# Substitutions in a minibinder against Sensors of blue-light using FAD

The target is Sensors of blue-light using FAD, from Rubellimicrobium thermophilum.

Target sequence: MMRLMRLIYSSWRLDDGEGGIEAILHASRRNNERDGLTGALLVGERHFLQVLEGSRTALGACMTRIMRDPRHEAIELISAGEVPARLFADWSMLRIDGEAIGRCMPEPCLLSGGFRPPEMPQAAIEELCRRIAAWGGGDSSI

Starting minibinder: MSPKESAERFLEFFQEEGVPEDEFRRFARKNFDSFYSVFFFLFADENEEYSYEEFEEEAREFLEELIEPA

Predicted starting complex, target first:
Amino acid sequence: MMRLMRLIYSSWRLDDGEGGIEAILHASRRNNERDGLTGALLVGERHFLQVLEGSRTALGACMTRIMRDPRHEAIELISAGEVPARLFADWSMLRIDGEAIGRCMPEPCLLSGGFRPPEMPQAAIEELCRRIAAWGGGDSSI
Amino acid sequence: MSPKESAERFLEFFQEEGVPEDEFRRFARKNFDSFYSVFFFLFADENEEYSYEEFEEEAREFLEELIEPA
């Protein structure tokens, strides 16, 4: 009966590189599998963008852990609301790196500075996420 | 759920994760706009007795009090 919600936030990276990112992913995947959450973590050069999908209660608990994580700062909620279906249903947390981000970026945003979530329109971020979900879902729709 | 009850429930999420109260308050004060936005997202629709405008007025006050130093 719970409504399906999607939350998207950005943050500034403070991790020390690959080891920190892998630790973030490991914890996220464990917690998300437990709590019925799905999503993706977009790892930009200086920003994270994270998409989370699930119940309002599970998202709340997850966000308290995310907000206190020292490996990022300046968390900004980009969008949050009820959605009819998951974009990332097959992933407790899909990792997406800069090459795939670049492939999926809406062209106007590439021309105006690239992957900078706080400066991107919400509609562009949502389109980016839809393209990434199609790419990461193994969709070979040519 | 009233704005006060919602604020207390939000604190419970941190307590359940073992966050010390002073750490929570420091984090919330440093990041209040984001902290409030997440709170509002989680609880505003669960309060049928308040309009969003009424909920926001009361909830912000309770959250500001909740995160003040002891």

All structures and substitution effects here are computed, not measured in experiments.

## Ser34Thr

With Ser34Thr, in binder helix 3, predicted affinity rises. The starting design has no reliable placement on the target, whereas Thr34 hydrogen-bonds to the backbone of target Ile75 and packs against that residue. Threonine keeps the hydroxyl and adds a methyl group, which probably suits this partly nonpolar spot. This design becomes the parent.

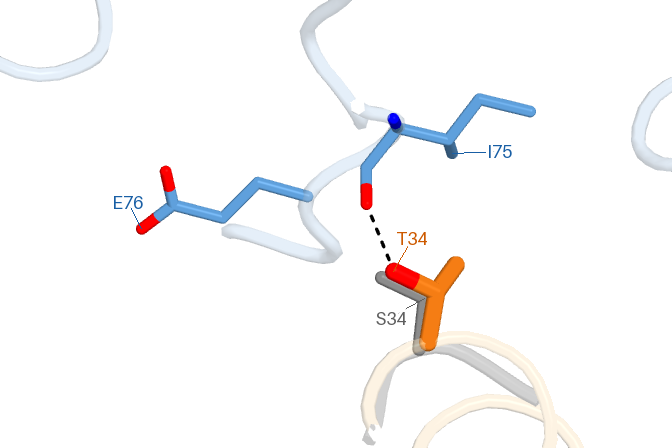
Ser34Thr beside target Ile75 and Glu76, with the old side chain gray, the new one orange and target residues blue. Here and below, any dashes link polar atoms that lie close in one sampled model; the text goes by what most predictions agree on, which may be fewer bonds.

## Phe39Leu

Phe39Leu, in helix 3, is expected to hurt. Phe39 makes no consistent target contact, yet the variant cannot be placed with confidence. The contacts do not explain this, although the ring may support the binder's own fold. The parent stays.

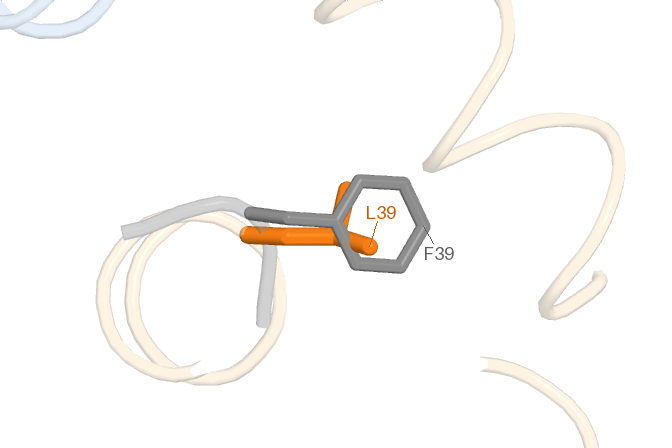
Phe39Leu, with no target residue near enough to draw.

## Phe13Leu/Thr34Met/Leu42Asp

Predicted affinity falls sharply with Phe13Leu/Thr34Met/Leu42Asp, and the binding mode becomes uncertain. In the parent, Phe13 of helix 1 rests on target Thr57 and Gly60, and Leu42 of helix 3 on target Arg56 and Gly60. Met34 lacks the hydroxyl that can bond to target Ile75, and Asp42 puts charge at a packing position. Either could contribute, and the set is dropped.

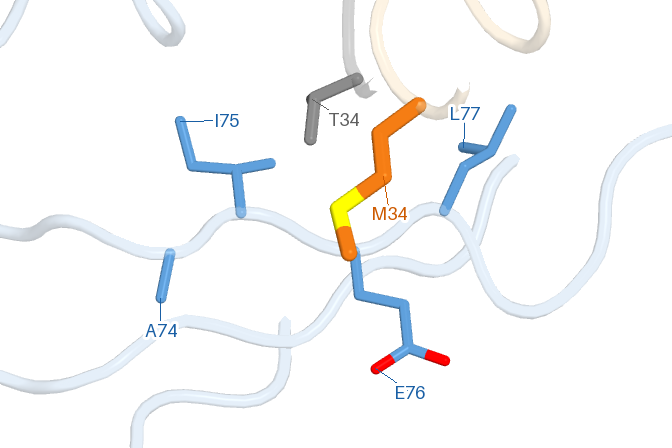
Thr34Met overlaid on the parent's pose, near target Ala74, Ile75, Glu76 and Leu77.

## Glu17Lys/Phe27Pro/Ser37Asn

The predicted effect of Glu17Lys/Phe27Pro/Ser37Asn is negative, with no dependable pose, so the parent remains. Glu17 in helix 1 had a salt bridge to target Arg65, while Phe27 in helix 2 touched target Arg68 and Ser37 touched target Leu77. Lysine may repel the arginine, and proline may distort helix 2.

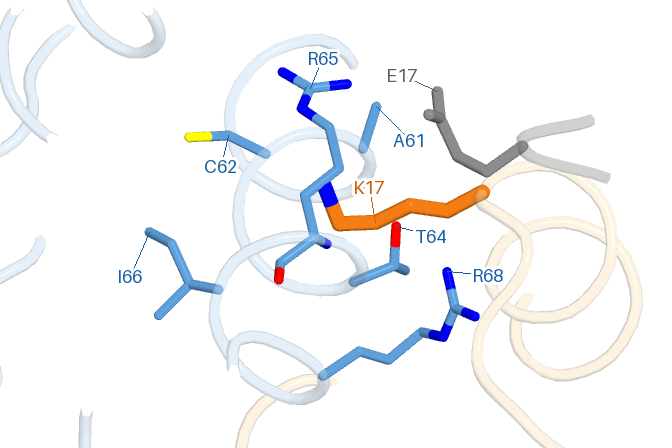
Glu17Lys superimposed on the parent's pose, near target Ala61, Thr64, Arg65 and Arg68.

## Arg9Tyr/Leu42Phe/Glu46Leu

For Arg9Tyr/Leu42Phe/Glu46Leu, predicted affinity is lower and the docking is unresolved. Arg9 in helix 1 only grazed target Thr57. In helix 3, Leu42 lay against target Arg56 and Gly60, and Glu46 formed a salt bridge with that arginine. A ring at 42 may crowd the site, but the effects cannot be separated. None is kept.

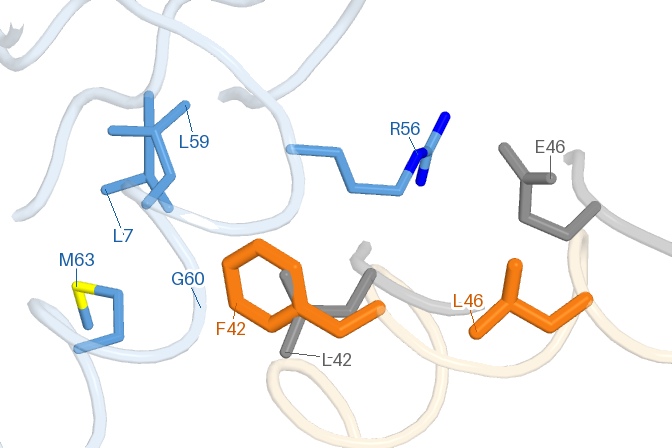
Leu42Phe and Glu46Leu near target Arg56, Leu59 and Gly60.

## Phe10Tyr

Phe10Tyr, in helix 1, leaves predicted affinity essentially unchanged. Either ring just brushes target Met67, so the added hydroxyl seems to matter little. Binder Thr34 gains contact with that methionine without evident benefit, and the parent is retained.

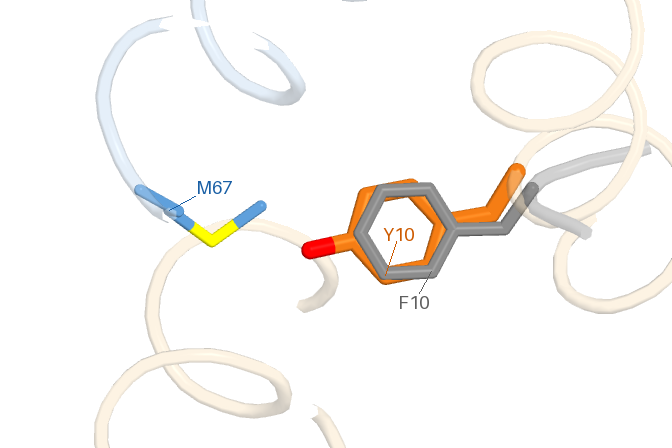
Phe10Tyr beside target Met67.

## Phe27Ile/Ser37Asp/Glu46Arg

With Phe27Ile/Ser37Asp/Glu46Arg, the modelled interface improves greatly. Position 27 trades contact with target Arg68 for target Met67, a natural partner for nonpolar isoleucine. Asp37 touches target Leu77 as serine did. Arg46 has no stable contact, so the salt bridge from this position to target Arg56 is evidently dispensable here.

Elsewhere, binder Asn31 gains a hydrogen bond to the backbone of target Ile75, and binder Phe13 and Glu17 reach target Ala61. Glu17 stops packing on target Arg65 but keeps the salt bridge, and binder Leu42 loses its backbone hydrogen bond to target Arg56. No single substitution can be credited, and all three pass into the new parent.

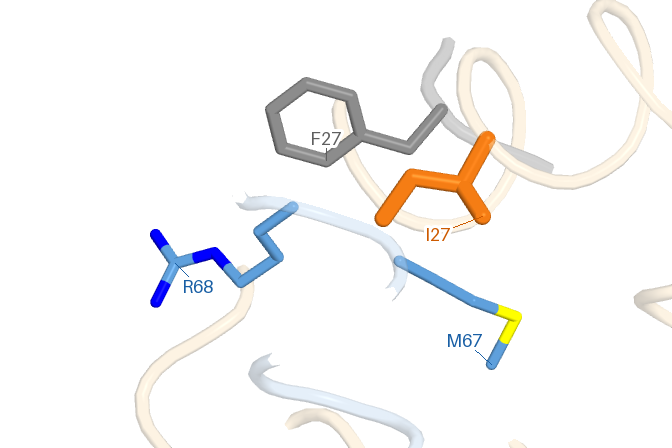
Phe27Ile near target Met67 and Arg68.

## Asn31Tyr

Predicted affinity drops steeply with Asn31Tyr, in the loop before helix 3. Tyrosine packs against target Ala74 and Ile75 but gives up the hydrogen bond to the Ile75 backbone, and binder Val38 loses target Met67. A small amide apparently fits here better than a bulky ring, so Asn31 stays.

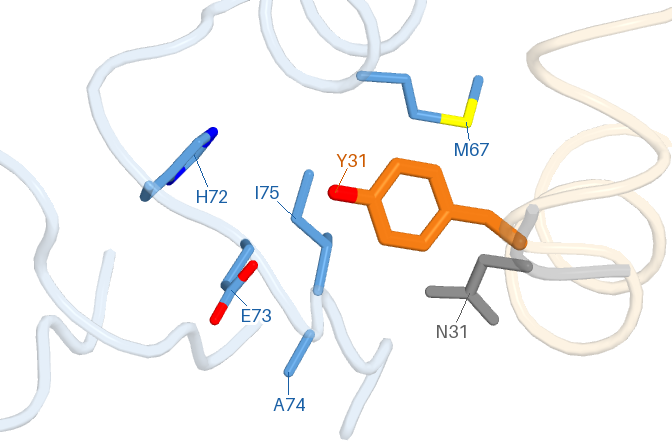
Asn31Tyr near target Met67, Ala74 and Ile75.

## Asn31Tyr/Phe35Met/Asp37Arg

Asn31Tyr/Phe35Met/Asp37Arg is expected to hurt considerably and is discarded. Tyr31 now hydrogen-bonds to the backbone of target Ala74 instead of Ile75. In helix 3, Met35 meets target Met67 more closely than phenylalanine did, and Arg37 adds a hydrogen bond to the backbone of target Leu77. These gains bring no rescue, and Tyr31, costly on its own, is the likeliest cause.

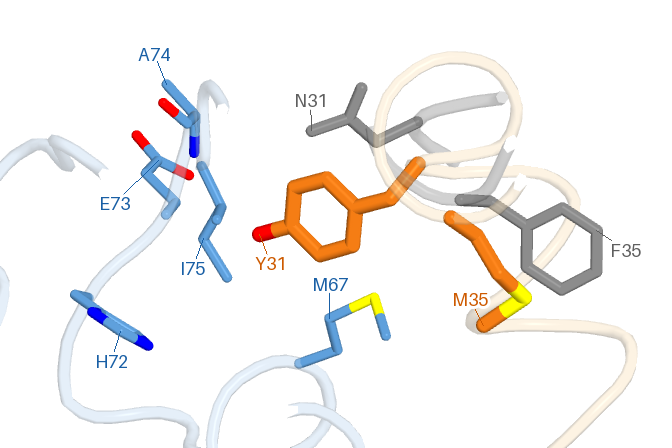
Asn31Tyr and Phe35Met near target Met67, Ala74 and Ile75.

## Phe13Leu/Phe35Met/Leu42Tyr

Under Phe13Leu/Phe35Met/Leu42Tyr, the modelled interface deteriorates badly. Leu13 holds target Ala61 and Thr64 but loses Thr57 and Gly60. Tyr42 adds target Thr57 to the contacts leucine made, and Met35 again packs against target Met67. The larger residue at 42 may fit poorly, though the contacts single out no cause. The parent stands.

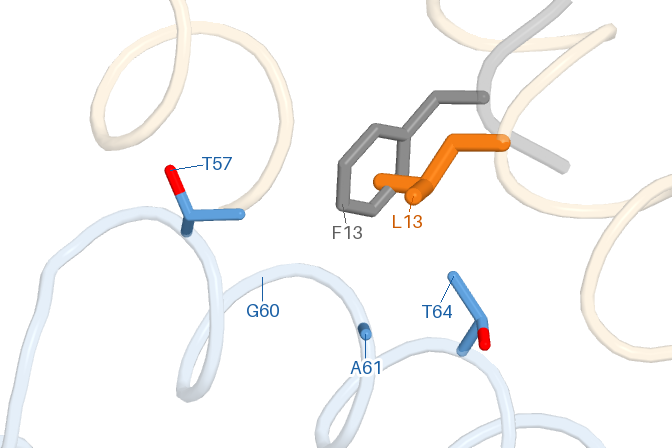
Phe13Leu beside target Thr57, Gly60, Ala61 and Thr64.

## Val19Glu/Glu23Gln/Asp45Gln

Predicted affinity is much lower for Val19Glu/Glu23Gln/Asp45Gln, which is set aside. Glu19, in the loop after helix 1, gains a salt bridge to target Arg68. However, neutral Gln23 in helix 2 loses its bridge to that arginine, and Gln45 in helix 3 loses its bridge to target Arg56. Helix 1 also sheds contacts with target Thr57, Gly60 and Ala61. The new charge pair apparently cannot cover these losses.

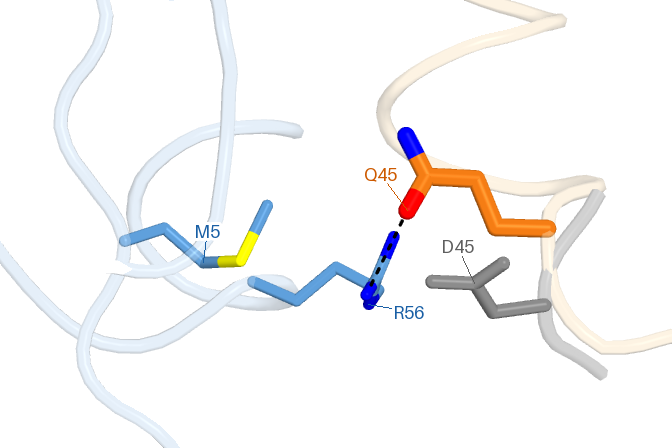
Asp45Gln near target Met5 and Arg56.

## Glu17Met/Gly18Ala/Glu23Pro

Glu17Met/Gly18Ala/Glu23Pro has a strongly negative predicted effect and yields no trustworthy pose. It removes the acids that paired with target Arg65 and Arg68. Loop residue Gly18 only skimmed target Arg68, but alanine there could restrict the turn, and Pro23 could strain helix 2. The parent is kept.

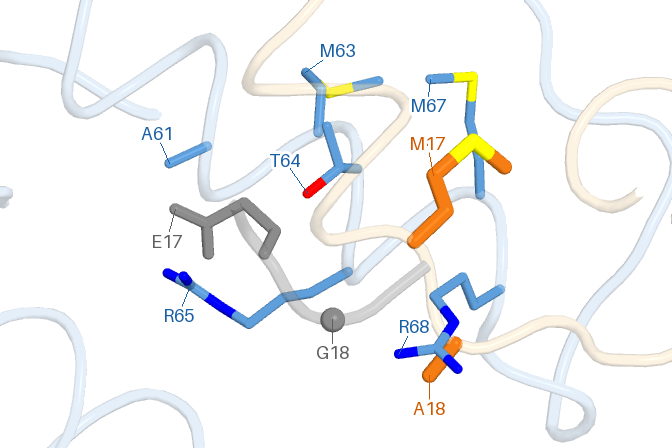
Glu17Met and Gly18Ala overlaid on the parent's pose, near target Ala61, Arg65 and Arg68.

## Phe41Asn

With Phe41Asn, in helix 3, predicted affinity falls a long way. Phe41 nestles among target Met5, Leu7, Arg56, Leu59 and Ala80, and makes a backbone hydrogen bond with Arg56. Asn41 touches only target Leu77 and Ala80. Binder Leu42 shifts from target Gly60 toward Leu7 and Leu59, and binder Asp45 loses its salt bridge. A small polar side chain seems unable to fill this largely hydrophobic pocket, so Phe41 stays.

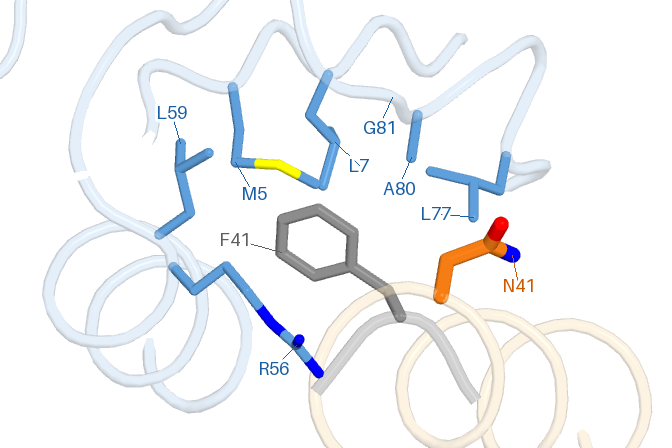
Phe41Asn among target Met5, Leu7, Arg56, Leu59, Leu77 and Ala80.

## Phe13Leu/Val19Glu/Leu42Thr

For Phe13Leu/Val19Glu/Leu42Thr, predicted affinity holds about level, and the parent is not replaced. Leu13 keeps target Ala61 and Thr64, while Thr42 keeps only target Gly60. Glu19 takes over the salt bridge to target Arg68 from binder Glu23, and binder Glu17 loses its bridge to target Arg65. New contacts, from binder Phe10 to target Thr64 and binder Phe14 to target Arg68, may compensate. This suggests that Leu13 and Glu19 do not by themselves explain the earlier declines.

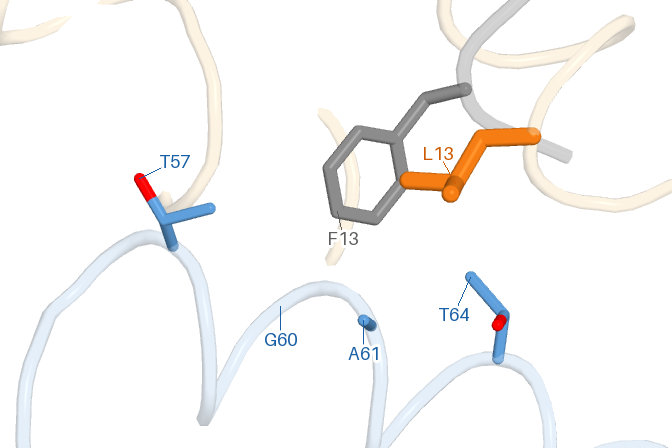
Phe13Leu near target Thr57, Gly60, Ala61 and Thr64.

## Phe41Arg

The modelled interface deteriorates severely with Phe41Arg. Like asparagine, arginine reaches only target Leu77 and Ala80, and binder Asp45 again loses its salt bridge to target Arg56. Binder Leu42 moves onto target Leu59, and binder Phe43 replaces it at target Gly60. A charged side chain probably cannot settle in the nonpolar pocket, whatever its length. The substitution is dropped.

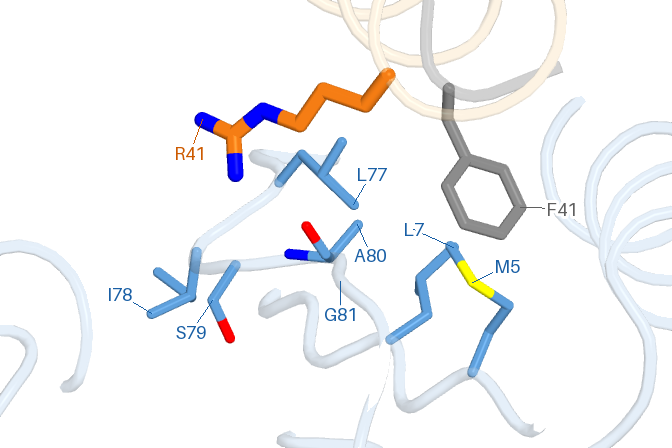
Phe41Arg near target Met5, Leu7, Leu77 and Ala80.

## Val19Ala/Phe35Ile/Phe41Ile

Val19Ala/Phe35Ile/Phe41Ile is expected to hurt a great deal, and its position on the target is uncertain. Val19 had packed against target Arg68, and Phe35 had lightly touched target Met67. Isoleucine at 41 is hydrophobic but lacks the reach and flat shape of phenylalanine, making it a plausible, though unisolated, cause. The parent carries on.

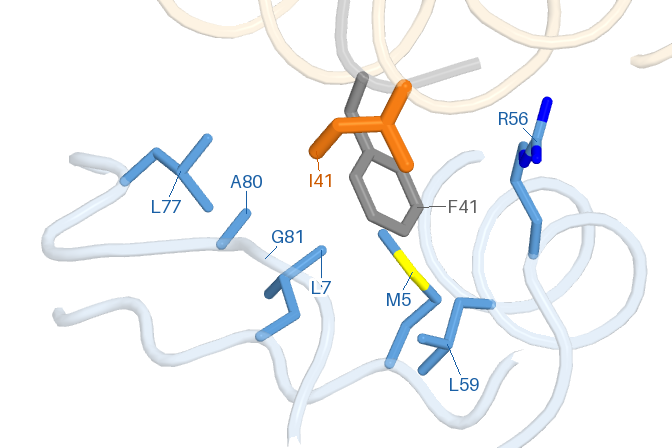
Phe41Ile among target Met5, Leu7, Arg56, Leu59 and Ala80.

## Glu17Arg/Glu23Arg/Asn31Leu

Predicted affinity is far lower with Glu17Arg/Glu23Arg/Asn31Leu, and no convincing pose emerges. The new arginines replace the acids that faced target Arg65 and Arg68, probably turning attraction into repulsion. Leucine's side chain also cannot hydrogen-bond to the backbone of target Ile75. All three are discarded.

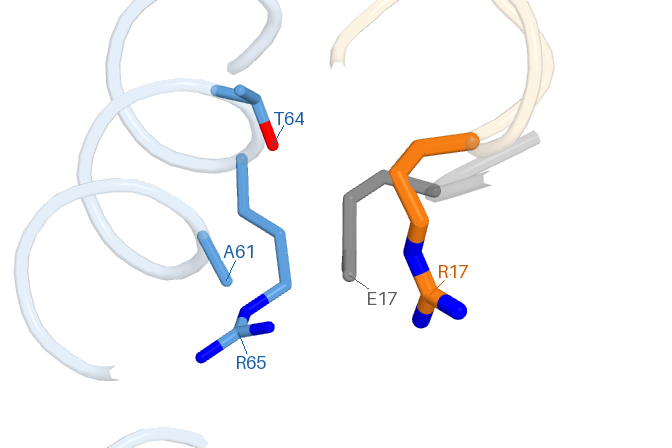
Glu17Arg superimposed on the parent's pose, near target Ala61, Thr64 and Arg65.

## Phe41Trp

The predicted effect of Phe41Trp is negative, though milder than that of asparagine or arginine. Tryptophan preserves the pocket contacts and the backbone hydrogen bond. However, binder Phe13 loses target Ala61 and Thr64, and binder Arg46 comes close to the like-charged target Arg56. The larger ring may nudge the binder out of position, so phenylalanine is retained.

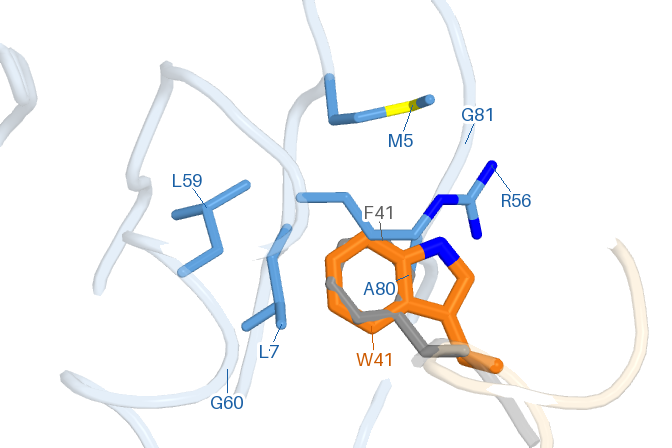
Phe41Trp among target Met5, Leu7, Arg56, Leu59 and Ala80.

## Phe14Tyr/Val38Leu/Phe41Ala

With Phe14Tyr/Val38Leu/Phe41Ala, predicted affinity falls heavily. Tyr14 in helix 1 keeps target Thr64 but loses Met67, while Leu38 in helix 3 adds target Leu77 to Met63 and Met67. Ala41 scarcely reaches target Met5, Leu77 and Ala80, and once more binder Leu42 shifts and Asp45 loses its salt bridge. The resemblance to Phe41Asn and Phe41Arg points to loss of the ring as the main cause. The set is not kept.

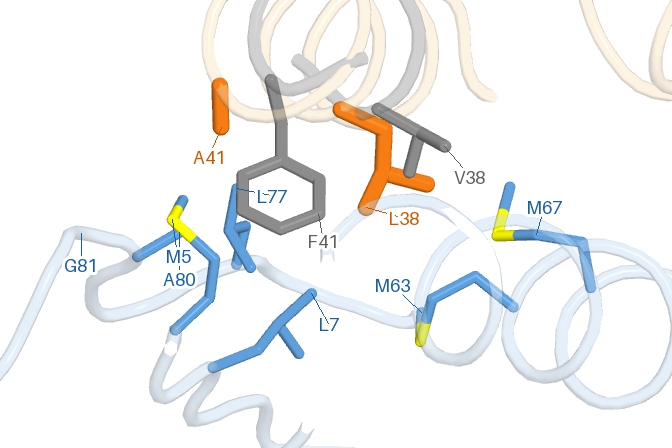
Phe41Ala and Val38Leu near target Met5, Leu7, Met63, Met67, Leu77 and Ala80.

## What this target wants from a binder

The best design carries Phe27Ile/Ser34Thr/Ser37Asp/Glu46Arg. Its interface is confidently modelled, and its predicted affinity is far above that of the starting design.

Final minibinder: MSPKESAERFLEFFQEEGVPEDEFRRIARKNFDTFYDVFFFLFADRNEEYSYEEFEEEAREFLEELIEPA

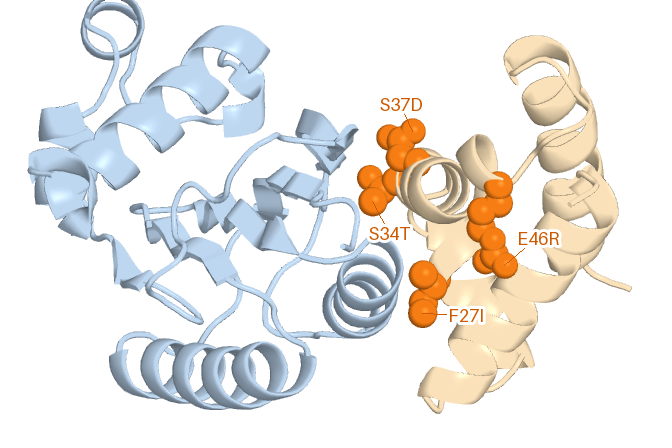
The final complex, with the target pale blue, the binder pale orange and side chains that differ from the start as orange spheres.

The predictions favor phenylalanine at binder position 41, in the pocket formed by target Met5, Leu7, Arg56, Leu59 and Ala80. Nonpolar packing extends along the adjoining target helix, with binder Phe13 and Leu42 over Gly60, and binder Phe14, Ile27 and Val38 against Met67. Positions 13 and 42 tolerate smaller residues in at least one combination.

They also favor compact hydrogen-bonding residues, binder Asn31 and Thr34, at the backbone of target Ile75, with binder Asp37 resting on target Leu77. Acids suit the target's arginines: binder Asp45 pairs with Arg56, Glu17 with Arg65 and Glu23 with Arg68, although the last two pairings can be traded for other contacts.

The predictions argue against polar, charged, smaller or larger replacements for Phe41, a bulky ring at 31, and leucine in place of Phe39 despite its lack of steady contact. Designs with positive charge at 17 and 23, or proline in helix 2, also fare poorly, though these changes appear only in combinations.